# Reshaping a nanobody against an anti-sigma factor antagonist

The target is an anti-sigma factor antagonist from Amycolatopsis, or possibly one domain of it.

Target sequence: MTVAVERLGRTVVLVVDGDVDLSTAPELHRAIESALDAGPRRLVVDLTLVRFLNSAGLEVLLAARRRAGQDTDLRLVATTRAVWRPLQVTRLHEELVIHASLPAAIAAPSSTGDEAATGG

The binder is a nanobody, numbered here sequentially along its chain and not by an antibody scheme.

Starting sequence: QVKLEESGGGLVQAGGSLRLSCAASGRTDSIDLMGWFRQTPGKERELVAAIGTDDGNTHYADSVKGRFTISRDNAKSTVYLQMNSLKPEDTAVYYCAANLDFSIDWYWGPGTQVTVSS

Backbone model:
């Protein structure tokens, strides 16, 4: 598993490539914590190249949501069954802001303004 | 508080080039990102390219990588989109856009038509 860090203004993008499991989740967690320490307005975790995501990976994403709070707009990019299915089964897709592409994740308005209508 | 004015659209043959310009005025010190979106009939507006105003970092949609280049003139708060090797699929209304650090919305230009004939 690799994590590439890209910056675009006050947006940080983490491009995750590989499997996210018990052995690799600590590396993903460290990358997310380092990105959040920089204080970005928007953090995008791009999971497009993730081929496997288990409960260890899901726990990292939930911890990221908690850590981001209201200070950082955390967004995911998820397009594949390998990522979407675990998010749906655990219902974390209801707590996380998910986009179908990196351009969409960058372009969307702030989640605090617009995205509350569908889940209550 | 931010106004965007676009220029450079038009008709061009496939394989040709165009350069779009976008001048930002008003409270430009709050702009975090500037970029170009495009919209074709029946589709939603999509991000084509973006540039960070402080760091100069860029992002491109996969469909335009290697053909389009976004750049910025810091002195005039102007952003350019150089479009090379144009294809009929690039035909769209192109919008300049700005995203502010503290805004939930993008500020939009009026749009300029780009038409690529086969």
């Amino acid at each position: 598993m690799t994590v590439a860090v890209e910056r675009l203004g006050r947006t940080v993008v983490l491009v995750v490539d590989g499997d996210v499991d018990l052995s690799t989740a600590p590396e993903l967690h460290r990358a997310i914590e380092s990105a959040l320490d920089a204080g970005p307005r928007r953090l995008v975790v791009d999971l497009t190249l993730v081929r496997f995501l288990n409960s260890a990976g899901l726990e990292v994403l939930l911890a990221a949501r908690r850590r981001a709070g209201q200070d950082t707009d955390l967004r995911l990019v998820a397009t594949t069954r390998a990522v979407w299915r675990p998010l749906q089964v655990t219902r974390l897709h209801e707590e996380l802001v998910i986009h179908a592409s990196l351009p969409a994740a960058i372009a969307a308005p702030s989640s605090t303004g617009d995205e509350a209508a569908t889940g209550g | 508080q931010v106004k965007l004015e676009e220029s450079g659209g038009g008709l061009v043959q496939a394989g040709g080039s165009l350069r779009l310009s976008c001048a930002a005025s008003g409270r430009t010190d709050s702009i975090d990102l500037m970029g170009w979106f495009r919209q074709t009939p029946g589709k939603e507006r999509e991000l084509v390219a973006a540039i960070g105003t402080d760091d100069g970092n860029t992002h491109y949609a996969d469909s335009v990588k290697g053909r389009f280049t976004i750049s910025r003139d810091n002195a005039k708060s102007t952003v350019y989109l150089q479009m090379n090797s144009l294809k009929p699929e690039d035909t769209a209304v192109y919008y300049c856009a700005a995203n502010l650090d503290f805004s939930i919305d993008w500020y939009w230009g009026p749009g300029t038509q780009v038409t690529v004939s086969s």

On the target, the site runs from a strand carrying R7 and L8 into a loop with G9 and R10. It also takes in a helical patch of L102, P103, I106 and A107, and the loop beyond it at S110. The nanobody meets the strand and its loop with CDR1 and CDR2. Its framework residues F37 and L47 lie against the helix, along with H59 of CDR2 and W106 of CDR3.

None of these binders has been made or tested, so every structure and outcome is a prediction. Each variant is built on the best design so far, the incumbent, and compared with it.

## N57D

Would the N57D variant be a stronger or a weaker candidate for binding? Much weaker, the prediction says. In CDR2, N57 hydrogen-bonds to the backbone of target R7 and rests against R7 and L8. With aspartate, no reliable pose emerges. The two side chains are similar in shape, but aspartate cannot donate a hydrogen bond, which may be what this spot needs.

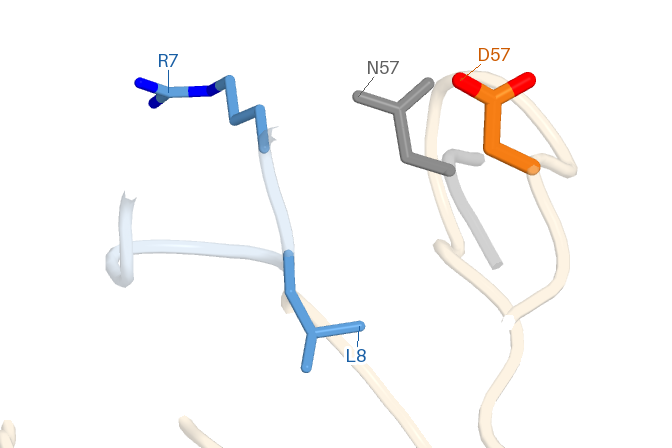
N57D beside target R7 and L8, with the old side chain gray, the new one orange and target residues blue. These views use one predicted model apiece and draw its polar contacts as dashes; some don't hold up in repeat predictions, and the text doesn't count them.

## D101Y

How does D101Y change affinity? It is predicted to lower it sharply. D101 in CDR3 only grazes target R10 and R41, yet the tyrosine variant has no convincing placement. A negative charge near two arginines may matter even without close contact.

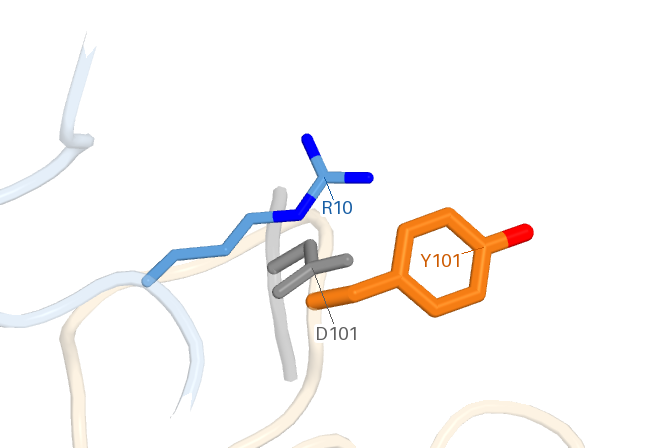
D101Y with target R10.

## A50L and D55S

If A50L and D55S went into the binder, would the complex be more or less stable? Far less stable, as modelled. Both sit in CDR2, where A50 brushes target L8 and D55 hydrogen-bonds to the backbone of target G9. The pose becomes uncertain. Crowding by leucine or the shorter reach of serine could be responsible, but the pair cannot be separated.

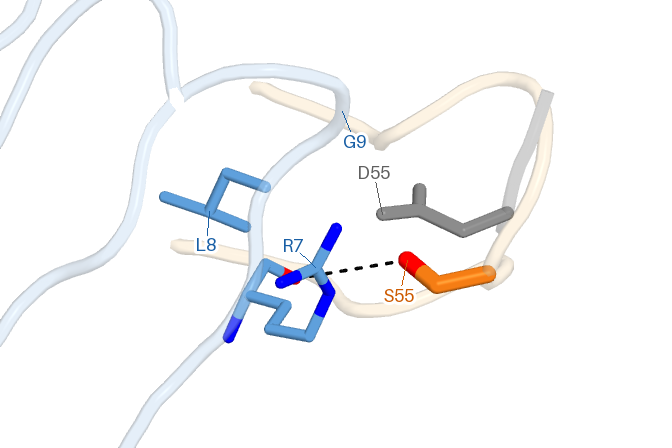
D55S with target R7, L8 and G9.

## D101T

Is binding worse or better with D101T? Much worse, by prediction. Threonine is far smaller than tyrosine, but it too leaves the binder without a dependable pose. Both remove the charge beside target R10 and R41, which suggests that bulk alone is not the trouble.

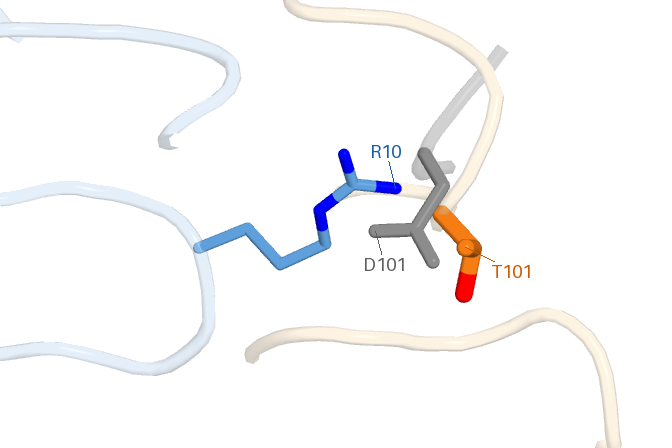
D101T near target R10.

## G52P

Does G52P damage binding? It does; predicted binding suffers. G52 in CDR2 lies lightly against target L8 and G9, and the proline variant cannot be placed with confidence. Its ring may take up scarce room or force an unsuitable bend in the backbone.

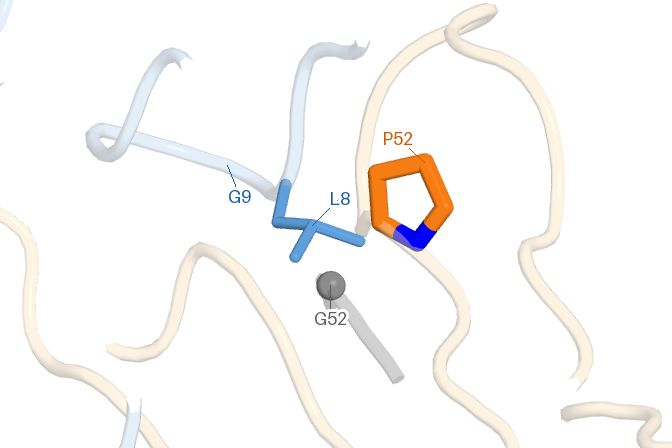
G52P with target L8 and G9.

## H59Y and F102A

Would a variant with H59Y and F102A be a stronger or a weaker candidate? Stronger, the modelling suggests. H59 packs against target L102 and I106, and tyrosine keeps both while adding L8 and P103. Its larger ring seems suited to spanning the nonpolar surface between strand and helix.

In CDR3, F102 has no consistent partner, while alanine just reaches target R41. This comparison cannot divide the credit, and both changes enter the incumbent.

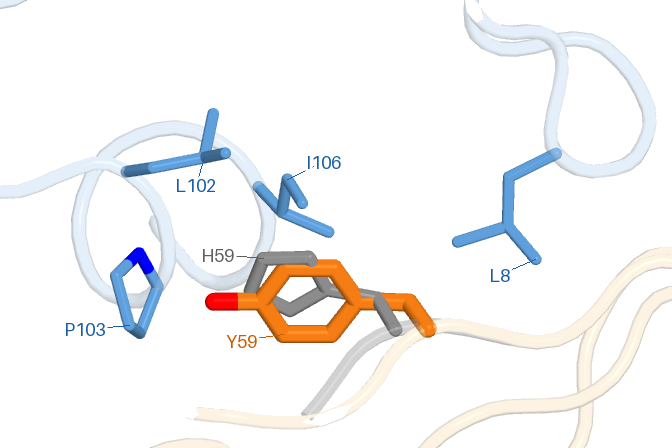
H59Y with target L8, L102, P103 and I106.

## A102G

How does A102G change affinity? It is expected to lower it. Alanine and glycine both skim target R41, so the contacts don't explain the drop. Glycine may leave CDR3 too flexible.

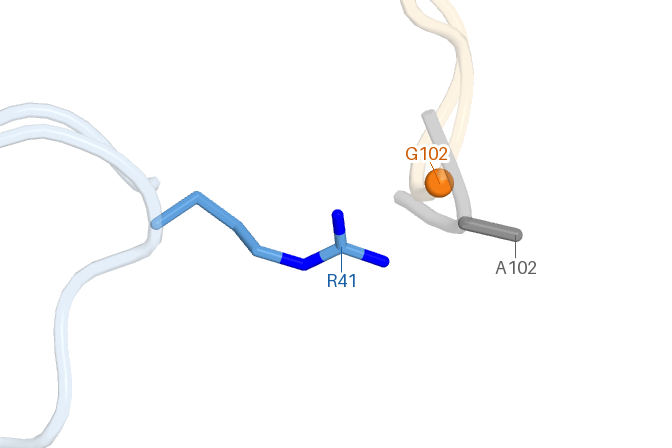
A102G beside target R41.

## A50M

If A50M went in, would the complex be more or less stable? Less stable, according to the prediction. Methionine turns alanine's glancing contact with target L8 into real packing, so the loss is not evident from the contacts. Perhaps the longer side chain fits only with some strain.

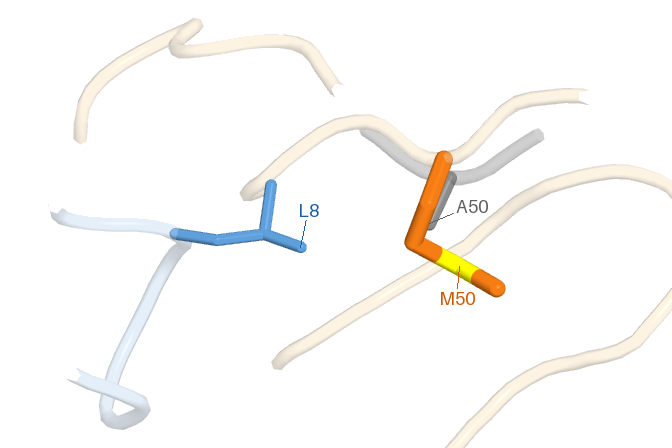
A50M beside target L8.

## G52T and S103D

Is binding worse or better with G52T and S103D? It is computed to be far worse. G52 sits lightly on target L8 and G9, and the binder's S103, in CDR3, grazes target R41. No trustworthy pose survives. Threonine may crowd position 52, as proline might, though the new aspartate could also be at fault.

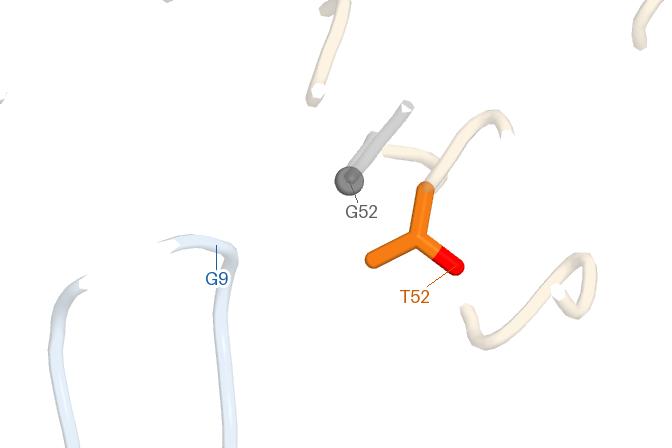
G52T with target G9.

## L33G

Does L33G damage binding? It does, and the predicted damage is severe. L33 in CDR1 packs against target L8. Glycine removes that side chain entirely and the placement becomes unreliable, suggesting that this leucine pair helps anchor the interface.

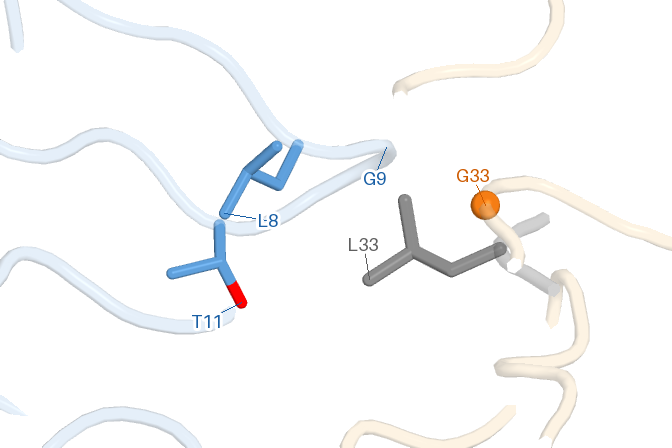
L33G with target L8, G9 and T11.

## N57L

Would the N57L variant be a stronger or a weaker candidate? Far weaker, in the model. Leucine is about the size of asparagine but cannot make its hydrogen bond to the backbone of target R7, and the pose is again in doubt. Together with N57D, this points to a need for the amide.

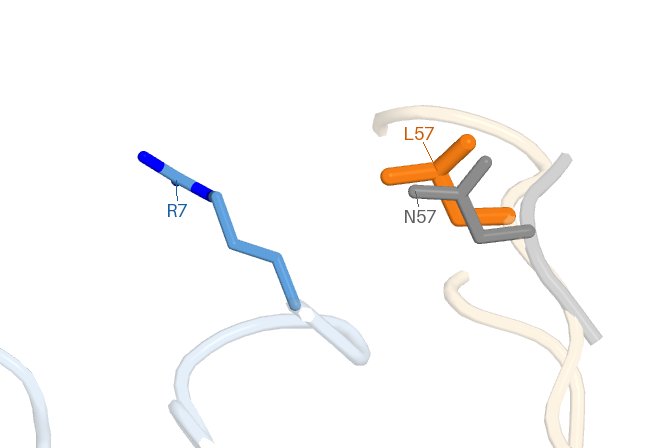
N57L beside target R7.

## D105P

How does D105P change affinity? It is predicted to raise it greatly. D105 in CDR3 brushes target P109 and S110, whereas proline only grazes target D114.

The larger differences lie elsewhere. The pose shifts, the binder's D101 gains a salt bridge to target R41, and its A102 packs against target R41 and R42. Proline restricts the backbone, so it plausibly holds CDR3 in a shape that presents these neighbors well. This variant becomes the incumbent.

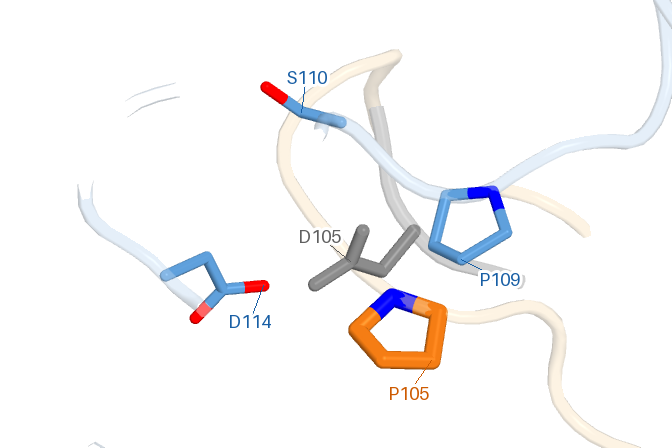
D105P with target P109, S110 and D114.

## D32E and D101E

If D32E and D101E went in together, would the complex be more or less stable? Much less stable, the prediction indicates. D32 in CDR1 packs on target R10 and hydrogen-bonds to its backbone, while D101 now forms salt bridges with both R10 and R41. Glutamates keep the charges but yield no credible pose. The extra length probably spoils the geometry at one position or both.

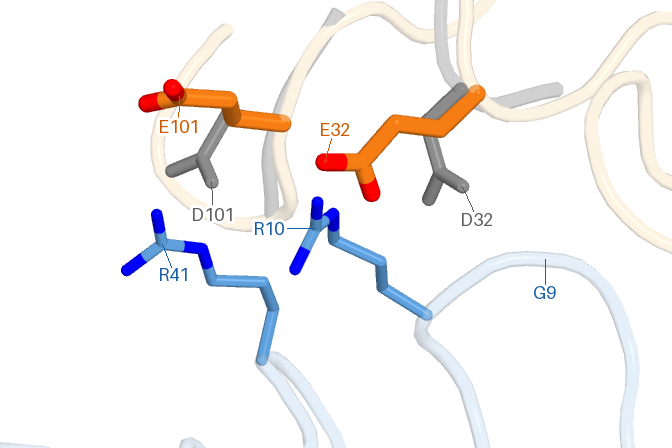
D32E and D101E with target G9, R10 and R41.

## P105N

Is binding worse or better with P105N? Far worse, as computed. Asparagine gives up proline's light touch on target D114 and returns to P109 and S110. The salt bridge from D101 to target R41 disappears, as does the packing of A102 on R41 and R42. New contacts from D32 to target G9 and from I104 to target S110 do not compensate.

Asparagine is neutral too, so proline's benefit seems to come from its ring more than from removing a charge.

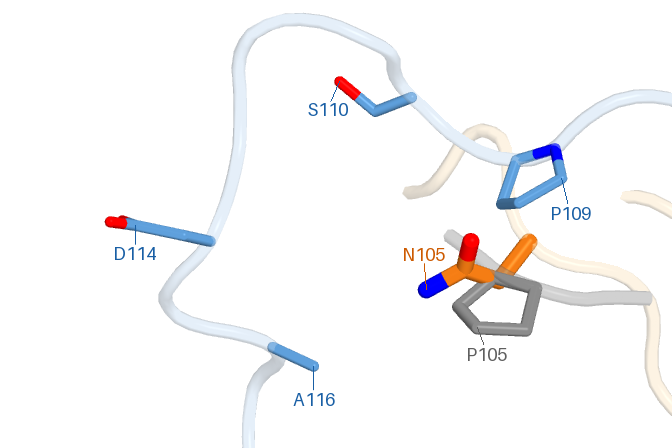
P105N with target P109, S110, D114 and A116.

## D32N and Y59L

Do D32N and Y59L damage binding? They do; modelled binding weakens. N32 keeps the aspartate's packing and backbone hydrogen bond with target R10 and adds contact with G9, but it has no charge. L59 still meets target L8, L102 and P103 but misses I106.

Elsewhere, the binder's L47 gains target A107, and its N99 loses a hydrogen bond to target R42. Either change could account for the decline.

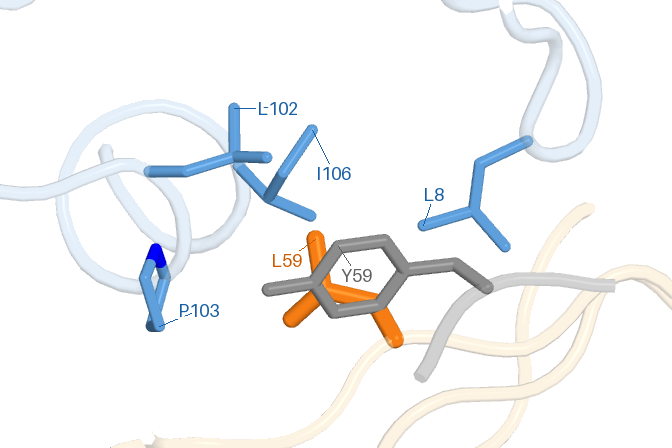
Y59L with target L8, L102, P103 and I106.

## Y59H

Would the Y59H variant be a stronger or a weaker candidate? Weaker, by prediction. Histidine retains target L102 and I106 but lets go of L8 and P103. This reversal isolates position 59 and shows that tyrosine contributes in its own right, probably through its wider coverage.

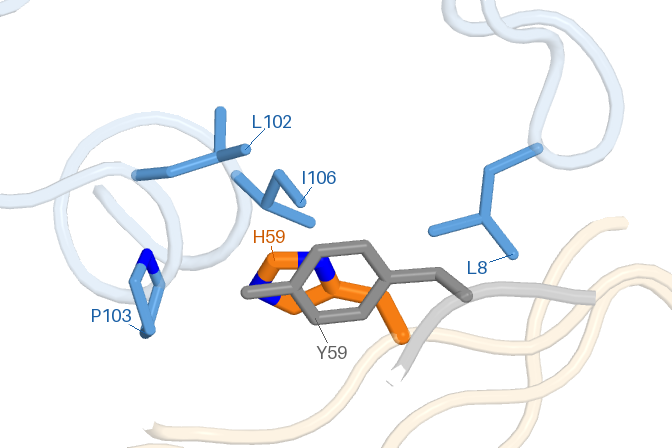
Y59H with target L8, L102, P103 and I106.

## D55W

How does D55W change affinity? It is expected to cut it steeply. Tryptophan loses the hydrogen bond to the backbone of target G9 and finds no lasting contact. N57 also loses its bond to the backbone of target R7, and N99 its bond to R42, while D32 gains packing on G9. A bulky ring here appears to unsettle neighboring polar contacts as well as removing one.

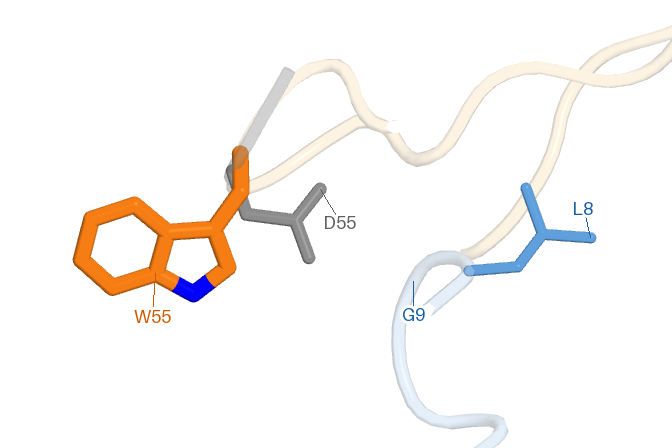
D55W with target L8 and G9.

## G52E and N57G

If G52E and N57G went in, would the complex be more or less stable? Far less stable, as predicted. Glutamate puts a long, charged side chain where glycine lies close to target L8 and G9, and G57 lacks the amide that bonds to target R7. No clear pose results, and either change might be enough.

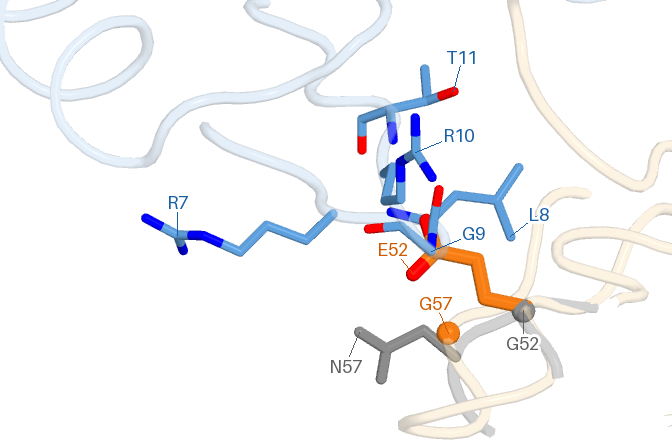
G52E and N57G, laid onto the incumbent's pose, with target R7, L8, G9, R10 and T11.

## A102V

Is binding worse or better with A102V? Better, the prediction says. Like alanine, valine packs on target R41 and R42 and makes a backbone-to-backbone hydrogen bond with target S110. The binder's N99 even loses its bond to R42, so the contacts alone don't account for the gain. Valine may fit more snugly against the nonpolar stems of the arginines, or steady the loop. It joins the incumbent.

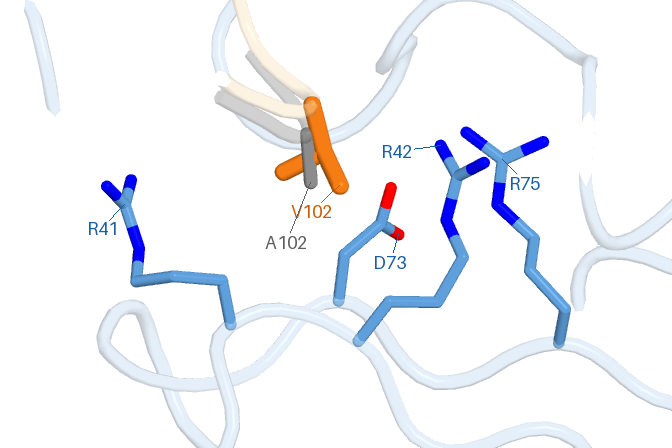
A102V with target R41, R42, D73 and R75.

## What this target wants

The best design overall carries H59Y, F102V and D105P. It is predicted to bind far better than the start, and its interface is modelled with confidence.

Final sequence: QVKLEESGGGLVQAGGSLRLSCAASGRTDSIDLMGWFRQTPGKERELVAAIGTDDGNTYYADSVKGRFTISRDNAKSTVYLQMNSLKPEDTAVYYCAANLDVSIPWYWGPGTQVTVSS

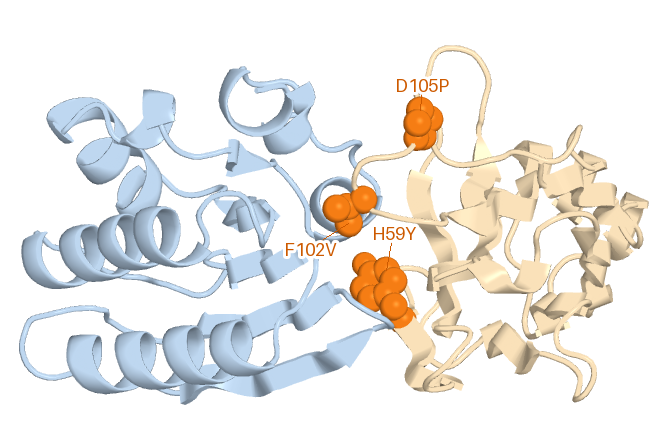
The final complex, with the target pale blue, the binder pale orange and side chains that differ from the start as orange spheres.

Along the target's R7 to R10 stretch, the predictions favor short polar side chains that bond to the backbone: the binder's D32, D55 and N57. Around target L8, they favor leucine at 33, alanine at 50 and glycine at 52. Tyrosine at 59 links L8 to the helix, where the binder's F37, L47 and W106 also make contact, though those three are never varied.

In CDR3, the predictions favor aspartate at 101 to pair with target R10 and R41, a compact nonpolar residue such as valine at 102 against R41 and R42, and proline at 105, apparently to shape the loop.

They argue against adding bulk at 50, 52 or 55, replacing the amide at 57, putting glycine at 33 or 102, removing the charge at 101, and lengthening the aspartates at 32 and 101 together.